# Sequence variants of a helical minibinder against a YbjN domain-containing protein

The target is a YbjN domain-containing protein from Streptomycetaceae: MTTTWLDFTSLLVKTLGPESVEVDTEKGTTMTAVFEQSLKLSDGTTKKRYQDLHFEYDGENADWIAVTSFIGPADRIDIPALLAFLGEDWKLPAVVVDEQLALRHHFGLPETDGGKGTEAVNKEVLDKAFASAVVVGSLADFLEAHIMEQDEE

The starting design is an 89-residue minibinder: SYIAKVWMKHTKALLLQALVDFPDKAMEIMEAGGEDEEQSLKDARKEFREHFAGLLQQATDKAMEELGGVSEEDVEEALEDLLRILRGE

Backbone model:
Amino acid sequence: MTTTWLDFTSLLVKTLGPESVEVDTEKGTTMTAVFEQSLKLSDGTTKKRYQDLHFEYDGENADWIAVTSFIGPADRIDIPALLAFLGEDWKLPAVVVDEQLALRHHFGLPETDGGKGTEAVNKEVLDKAFASAVVVGSLADFLEAHIMEQDEE
Amino acid sequence: SYIAKVWMKHTKALLLQALVDFPDKAMEIMEAGGEDEEQSLKDARKEFREHFAGLLQQATDKAMEELGGVSEEDVEEALEDLLRILRGE
């Protein structure tokens, strides 16, 4: 027996706050979380940035969750160079969906029948979700800010 | 360039370090429940967000410390060179 999508989404909503998470109740397999990040500028001021993390669950075929964070139009970046950069130092895949470049990571929901209590299972769920979200979201936001939002003129 | 690689090493380490305490803290608050659960969660989320503040500048500072004799301008130039490569320039 594994952690359900409902268990996962309920835990994440409570952890991050309902204002930061949107669960698609019609389809029941997707959720979007907004991750606030701050960038400290060289003049000492702090600029807030927000990044969307898209969670998808393929519960009928596998107990995997995909987390995706978008960078921007795929034709704005040298894809072979990006893949070399990601593969060497980050070991993180990139994907293109509908001409948009994104970073994506997968994780499995933990077993609930391995003799662990509910607390230990919930902790493992959060550890997996946050490890994926922080790496995927932070790097995607960095690339978006410096490549897609930088004026080439 | 070697400067950009050192910067990326520290950026990765700092991102991974950001995961140290928040899931544990949030679970502890939720398990206790208590009359102040909602406010305690708000405080914990704020603390977590503050951990992220300035990560990129921290990575720059650590790269300068490790390399010695490297200015912030040198780090910025190395990063711009990397970004030009990624843009296909």
């Amino acid at each position: 027996m594994t952690t359900t999508w409902l268990d996962f989404t309920s835990l994440l909503v409570k952890t991050l706050g309902p204002e930061s998470v949107e669960v698609d109740t019609e389809k029941g397999t997707t959720m979007t979380a907004v991750f606030e990040q701050s960038l400290k500028l060289s003049d000492g001021t702090t600029k807030k940035r927000y990044q969307d993390l898209h969670f998808e669950y393929d519960g009928e075929n596998a107990d995997w969750i995909a987390v995706t964070s978008f960078i921007g139009p795929a034709d704005r970046i040298d894809i072979p160079a990006l893949l070399a950069f990601l593969g060497e130092d980050w070991k993180l895949p990139a994907v293109v969906v509908d001409e948009q470049l994104a970073l994506r990571h997968h994780f499995g929901l933990p077993e609930t029948d391995g003799g662990k209590g509910t607390e230990a299972v919930n902790k493992e769920v959060l550890d997996k979700a946050f490890a994926s979200a922080v790496v995927v979201g932070s790097l995607a936001d960095f690339l978006e800010a410096h490549i897609m939002e930088q004026d080439e003129e | 360039s070697y400067i950009a690689k050192v910067w990326m090493k520290h950026t990765k380490a700092l991102l991974l370090q950001a995961l140290v305490d928040f899931p544990d803290k949030a679970m502890e608050i939720m398990e206790a429940g208590g009359e102040d659960e909602e406010q305690s969660l708000k405080d914990a989320r704020k603390e977590f967000r503050e951990h992220f503040a300035g990560l990129l500048q921290q990575a720059t500072d650590k790269a300068m410390e490790e390399l010695g004799g490297v200015s912030e301008e040198d780090v910025e130039e190395a990063l711009e060179d990397l970004l030009r490569i990624l843009r296909g320039e």

The site is largely helical. Binder helix 1 follows a hydrophobic surface that includes target Phe85, Trp90, Phe130, Val134 and Phe142, with the charged Lys123 and Asp127 near one end. Helix 2 meets target Lys14 to Leu16 and the strand bearing Glu36, while helix 3 ends against target Ile77, Ala81, Leu82 and Ile147. All structures and binding effects described here are computational predictions, not measurements.

Each trial mutates the incumbent, the best design so far, and is compared with it. Mutations carry forward only when the variant becomes the incumbent.

## Helix 3 and the two ends of the helix 1 interface

Trial 1 combines I85Y and L86Y, and the variant is predicted to bind far more weakly. In helix 3, Ile85 only grazes the target, but Leu86 nestles among target Ile77, Ala81, Leu82 and Ile147, its backbone hydrogen-bonded to that of Asp78. The variant cannot be placed reliably. Tyrosine may be too bulky for this niche, although neither mutation is tested alone.

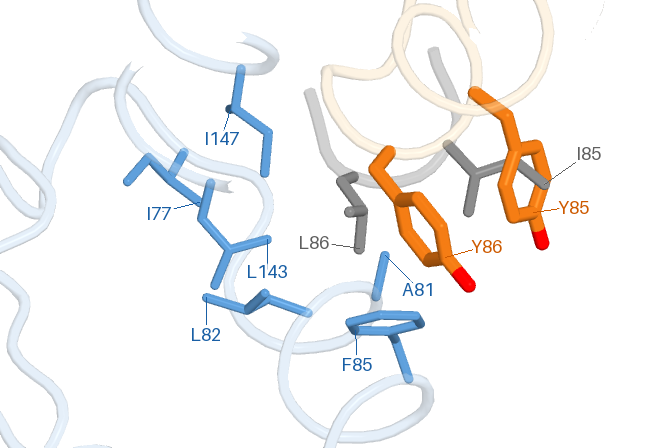
I85Y and L86Y near target Ile77, Ala81, Leu82 and Ile147, with old side chains gray, new ones orange and target residues blue. Each close-up shows one of several predicted models, with close polar atoms joined by dashes; only those that persist from model to model count as bonds in the text.

In trial 2, A26Q weakens the modelled interaction. Ala26, in helix 1, lies just within reach of target Thr15, and with glutamine no dependable binding arrangement emerges. The position plausibly lacks room for a long polar side chain.

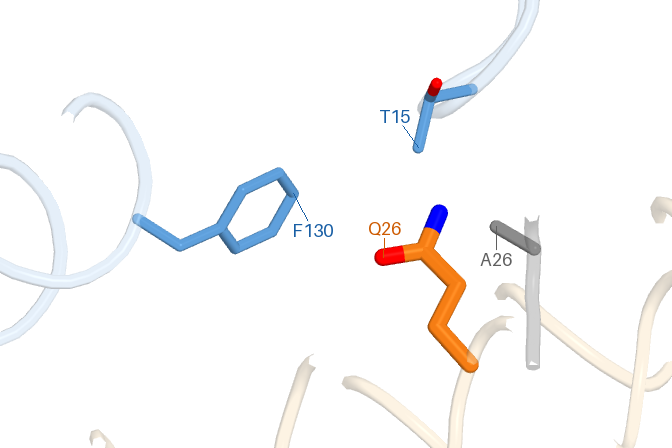
A26Q beside target Thr15 and Phe130, with the variant superimposed on the earlier design's pose.

Trial 3, L82F, leaves predicted binding essentially unchanged. Leucine and phenylalanine at this helix 3 position both rest against target Phe85, so the aromatic ring appears to offer little beyond the hydrophobic contact already present.

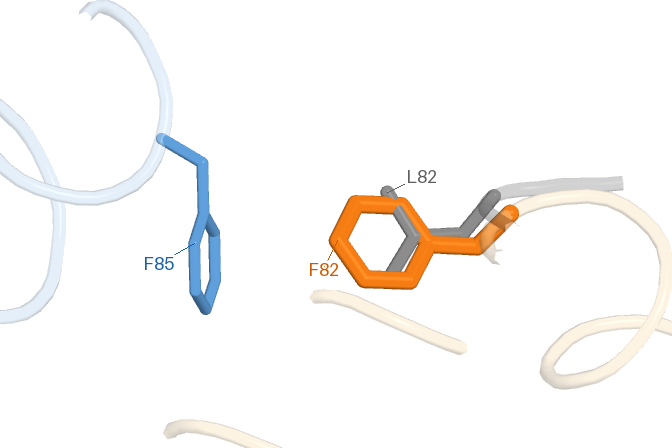
L82F beside target Phe85.

Trial 4 pairs K12F with F52M, and the modelled interaction stays about as strong. In helix 1, Lys12 lies against target Trp90 and hydrogen-bonds to the Asp89 backbone. Phenylalanine keeps the former contact and trades the hydrogen bond for packing with target Ser138 and Leu139. Meanwhile, binder Leu15 loses target Ser138, and Met52 in helix 2 lacks the contact Phe52 makes with target Val134. Gains and losses may cancel.

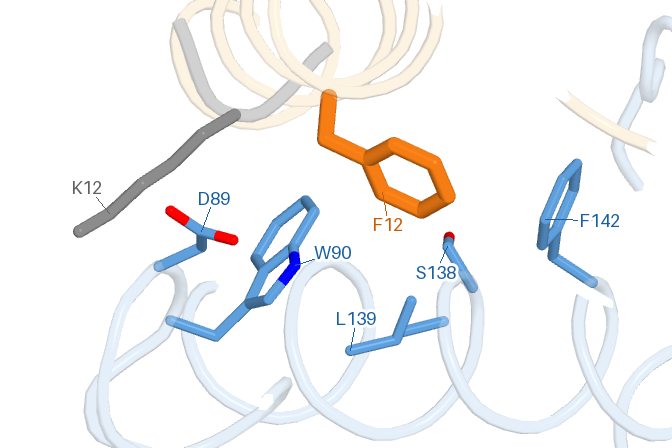
K12F among target Asp89, Trp90, Ser138 and Leu139.

F22V and D24Y, in trial 5, are predicted to destabilize the complex severely. On helix 1, Phe22 lies against target Thr15 and Phe130, while Asp24 forms a salt bridge with target Lys123. Valine offers much less hydrophobic surface, and tyrosine replaces a charge with bulk. Either could matter, but the variant's placement is too uncertain to interpret. The starting design remains the incumbent.

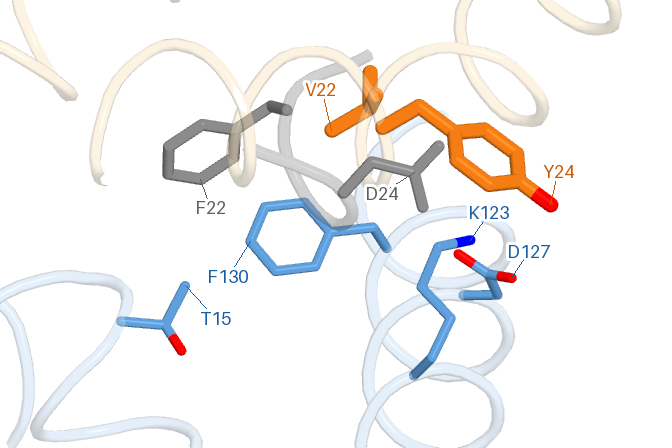
F22V and D24Y, overlaid on the earlier design's pose, near target Thr15, Lys123, Asp127 and Phe130.

## The central face of helix 1

Trial 6 introduces L19A and V20K, giving a variant that is predicted to bind far more tightly and becomes the incumbent. Leu19 contacts target Phe130, Ala131 and Val134. Alanine gives up Ala131, while binder Leu16 now reaches target Val135. Val20 has no persistent partner, and Lys20 sits near the like-charged target Lys123, hardly an obvious advantage. A smaller residue at position 19 may let the helix settle more favorably, although the two mutations are not separated.

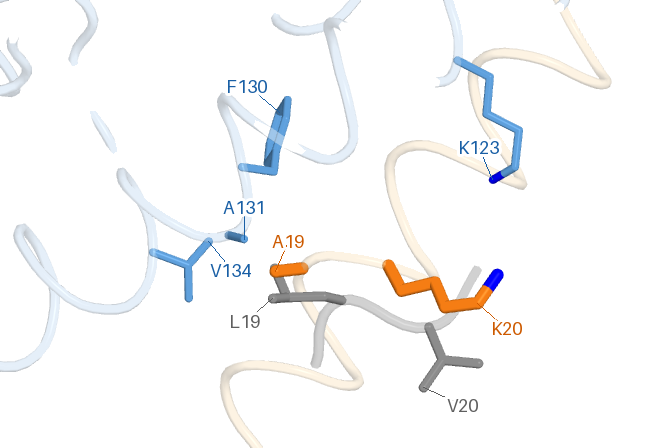
L19A and V20K with target Lys123, Phe130, Ala131 and Val134.

With T11W, in trial 7, the modelled interaction gets stronger, and the mutation is retained. Threonine touches only target Trp90, whereas tryptophan also spans Ser138, Leu139 and Phe142. Target Phe142 additionally gains contact with binder Met8 while losing binder Leu83. The improvement belongs to this single mutation, probably because the broad indole ring covers a mostly hydrophobic patch that threonine cannot fill.

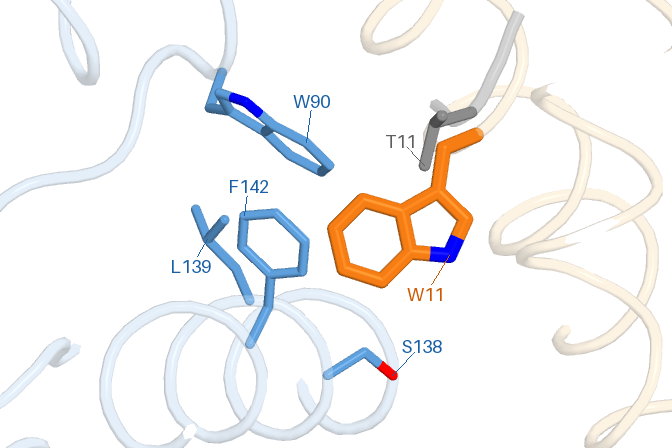
T11W among target Trp90, Ser138, Leu139 and Phe142.

## Helix 2 and the neighbouring helices

Trial 8 combines M8R, R45V and F48Y, which together are predicted to weaken binding greatly. Met8 of helix 1 lies among target Phe85, Trp90 and Phe142. On helix 2, Arg45 hydrogen-bonds to the backbone of target Lys14 and leans on Leu16, while binder Phe48 meets target Phe35. No trustworthy structure of the variant complex results. Burying a charge, removing a hydrogen-bond donor and adding a hydroxyl could each contribute.

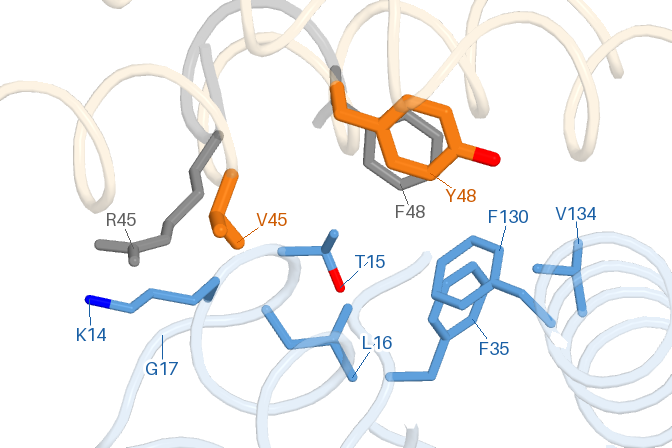
R45V and F48Y, superimposed on the earlier design's pose, near target Lys14, Leu16 and Phe35.

In trial 9, L41I, R45V and L86D make the modelled interaction much weaker. Ile41 engages target Lys14 and Thr15 more fully than Leu41 does, but Val45 loses the arginine's hydrogen bond and packing. Asp86 merely skims the niche that leucine occupies, and the nearby binder residues Leu83 and Arg87 both let go of target Ile147. A carboxylate in hydrophobic surroundings may loosen the end of helix 3, though its share of the loss is unknown.

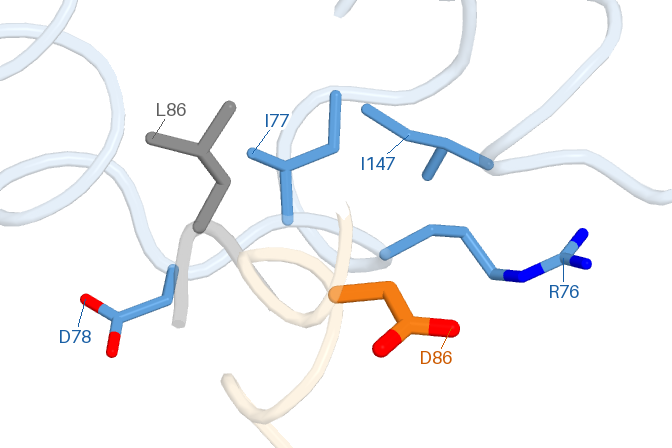
L86D near target Arg76, Ile77, Asp78 and Ile147, with the old binder overlaid on the new pose.

Trial 10 brings together P23S, F52M and L82M, which are predicted to stabilize the complex and all enter the incumbent. Pro23 contacts target Phe130, whereas Ser23 meets target Leu126 and hydrogen-bonds to Asp127, which also gains a salt bridge with binder Lys20. Met52 and Met82 preserve contacts with target Val134 and Phe85, respectively. Position 52 loses target Gln37, and binder Phe48 gains target Val134. Replacing proline, which lacks a backbone amide hydrogen, may relax helix 1, but the credit belongs to the set.

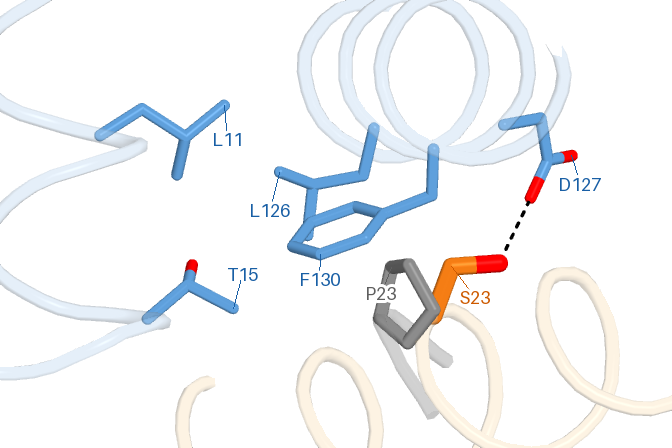
P23S with target Leu126, Asp127 and Phe130.

Trial 11 tests R49K and L56F, with little effect on predicted binding. Lys49 stays against target Glu36 but lacks the arginine's salt bridge. Leu56 only brushes the target, while phenylalanine reaches target Leu39, Lys40 and Phe142. Added packing along helix 2 may offset the lost charge pair, and neither mutation is kept.

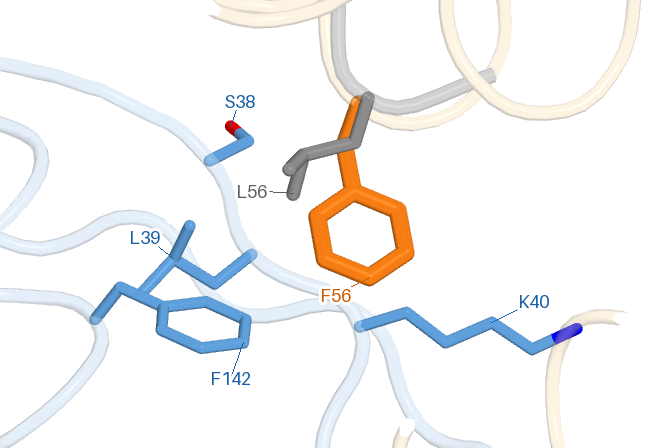
L56F near target Ser38, Leu39, Lys40 and Phe142.

## Around target Lys123 and Asp127, and the tip of helix 3

With K20S, in trial 12, the modelled interaction holds steady. Lys20 forms a salt bridge with target Asp127 but also lies near target Lys123, whereas serine makes no lasting contact. The bridge seems dispensable, perhaps because the attraction and the neighbouring repulsion disappear together.

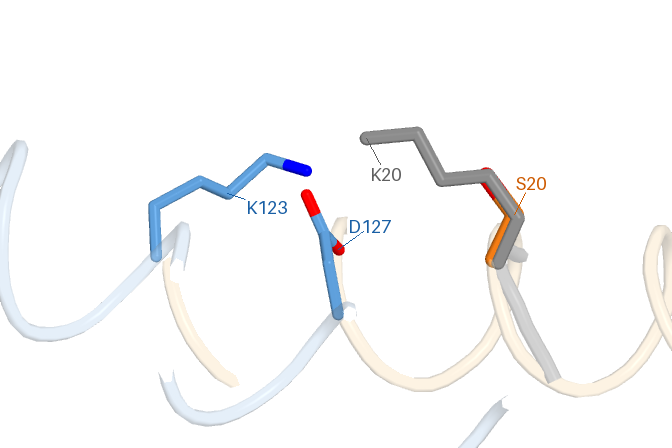
K20S beside target Lys123 and Asp127.

The D24F and R87K variant of trial 13 is predicted to bind about as tightly as the incumbent. Phe24 replaces the salt bridge to target Lys123 with packing and removes a negative charge near target Asp127. At the tip of helix 3, Lys87 keeps contact with target Ile147 but lacks the arginine's hydrogen bonds to target Gln150 and the His146 backbone. These polar contacts appear replaceable, unless the mutations compensate for each other.

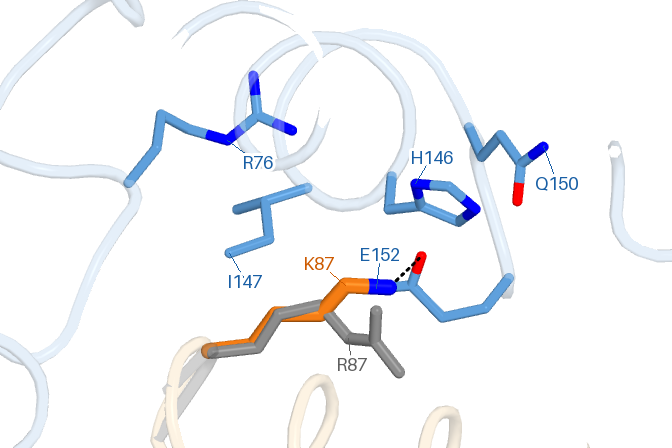
R87K near target His146, Ile147 and Gln150.

Trial 14 applies A19L and S23W, and predicted binding becomes far weaker. Leu19 regains target Ala131, while Trp23 keeps the serine's partners and adds target Leu11, Thr15 and Phe130. Earlier in helix 1, however, Leu15 loses target Val134 and Leu16 loses target Ala131. The larger side chains may prop the helix away from the surface. That reading agrees with trial 6, although neither trial isolates position 19.

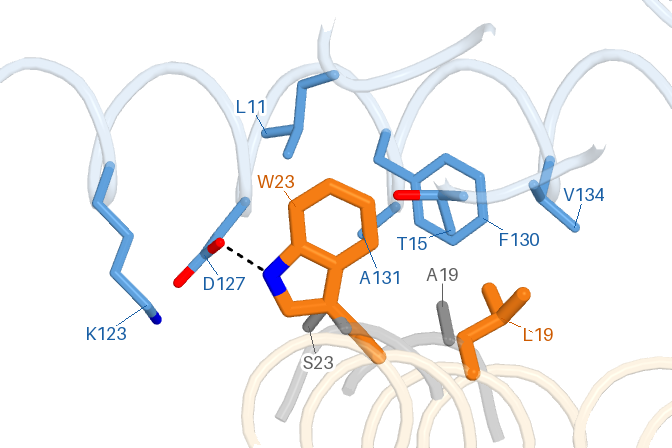
A19L and S23W among target Leu11, Thr15, Asp127, Phe130, Ala131 and Val134.

In trial 15, K20R, D24I and A26S leave the predicted stability of the complex much as it is. Neither Arg20 nor Ile24 holds a consistent contact, so the salt bridges to target Asp127 and Lys123 are both absent, suggesting that this charged edge contributes little overall. Ser26, like alanine, lightly touches target Thr15, and may be small enough to fit where glutamine does not.

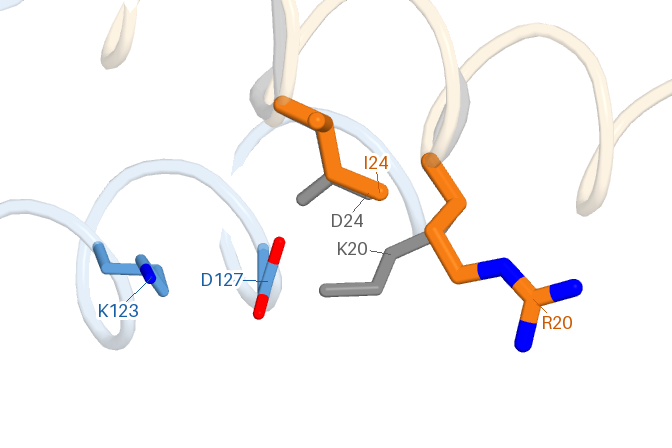
K20R and D24I beside target Lys123 and Asp127.

S23A, in trial 16, makes no appreciable difference to the modelled interaction. Alanine retains contact with target Leu126 but cannot form the serine's hydrogen bond to target Asp127. The hydroxyl is therefore unlikely to explain the gain in trial 10, and small size with an ordinary helical backbone may matter more.

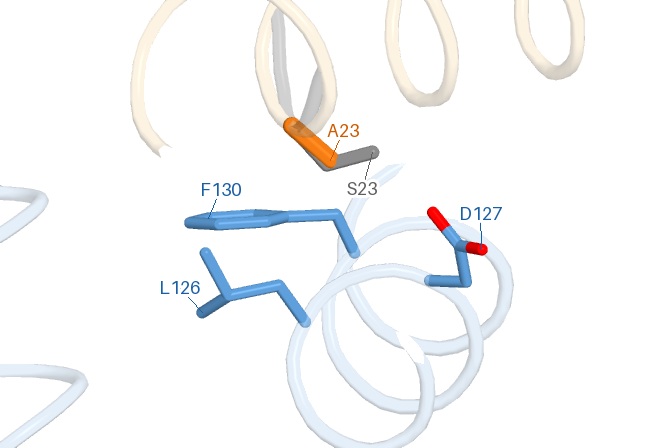
S23A with target Leu126, Asp127 and Phe130.

Trial 17 combines K20R and F22L, and predicted affinity is about the same, so the incumbent stands. Here Arg20 reproduces the lysine's salt bridge with target Asp127. Leu22 keeps target Phe130 but loses Thr15, against which binder Ala26 now rests. Leucine seems to preserve enough hydrophobic surface to stand in for phenylalanine, as the valine of trial 5 may not.

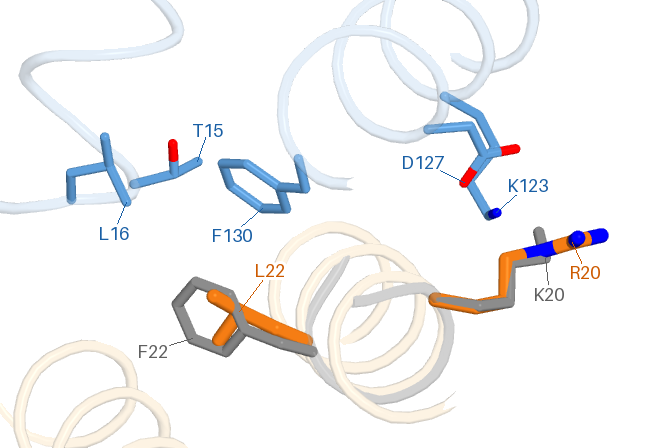
K20R and F22L near target Thr15, Lys123, Asp127 and Phe130.

## The interface as a whole

The best design overall is that of trial 10, which carries T11W, L19A, V20K, P23S, F52M and L82M and is predicted to bind far more tightly than the starting design.

Its sequence is: SYIAKVWMKHWKALLLQAAKDFSDKAMEIMEAGGEDEEQSLKDARKEFREHMAGLLQQATDKAMEELGGVSEEDVEEALEDMLRILRGE

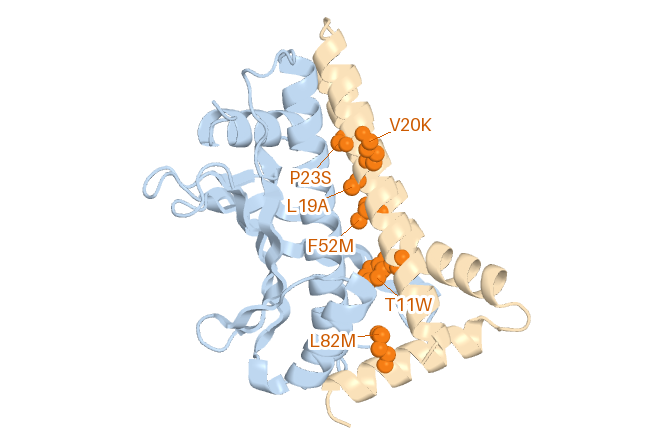
The final complex, with the target pale blue, the binder pale orange and side chains that differ from the start as orange spheres.

The predictions favor a binder whose helix 1 matches side-chain size to the target's hydrophobic surface. Tryptophan at position 11, facing target Trp90, Leu139 and Phe142, has the most direct support. Met8, Leu15 and Leu16 extend this nonpolar face, together with phenylalanine or leucine at 22. Near target Phe130 and Thr15, small residues appear preferable: alanine at 19, and serine or alanine at 23 and 26.

On the other helices, the predictions favor keeping Arg45 against the target backbone around Lys14 and Leu86 in its hydrophobic niche, though both inferences rest on combined mutations. Binder position 82 accepts leucine, phenylalanine or methionine against target Phe85, and positions 20 and 24 tolerate the loss of their salt bridges.

The models argue against glutamine at binder position 26 and, less directly, against bulk at 19 and 23 together, valine at 22 or 45, arginine at 8, and tyrosine or aspartate at 86. Additional contacts do not by themselves bring tighter predicted binding, particularly when they come at the expense of packing elsewhere along the helix.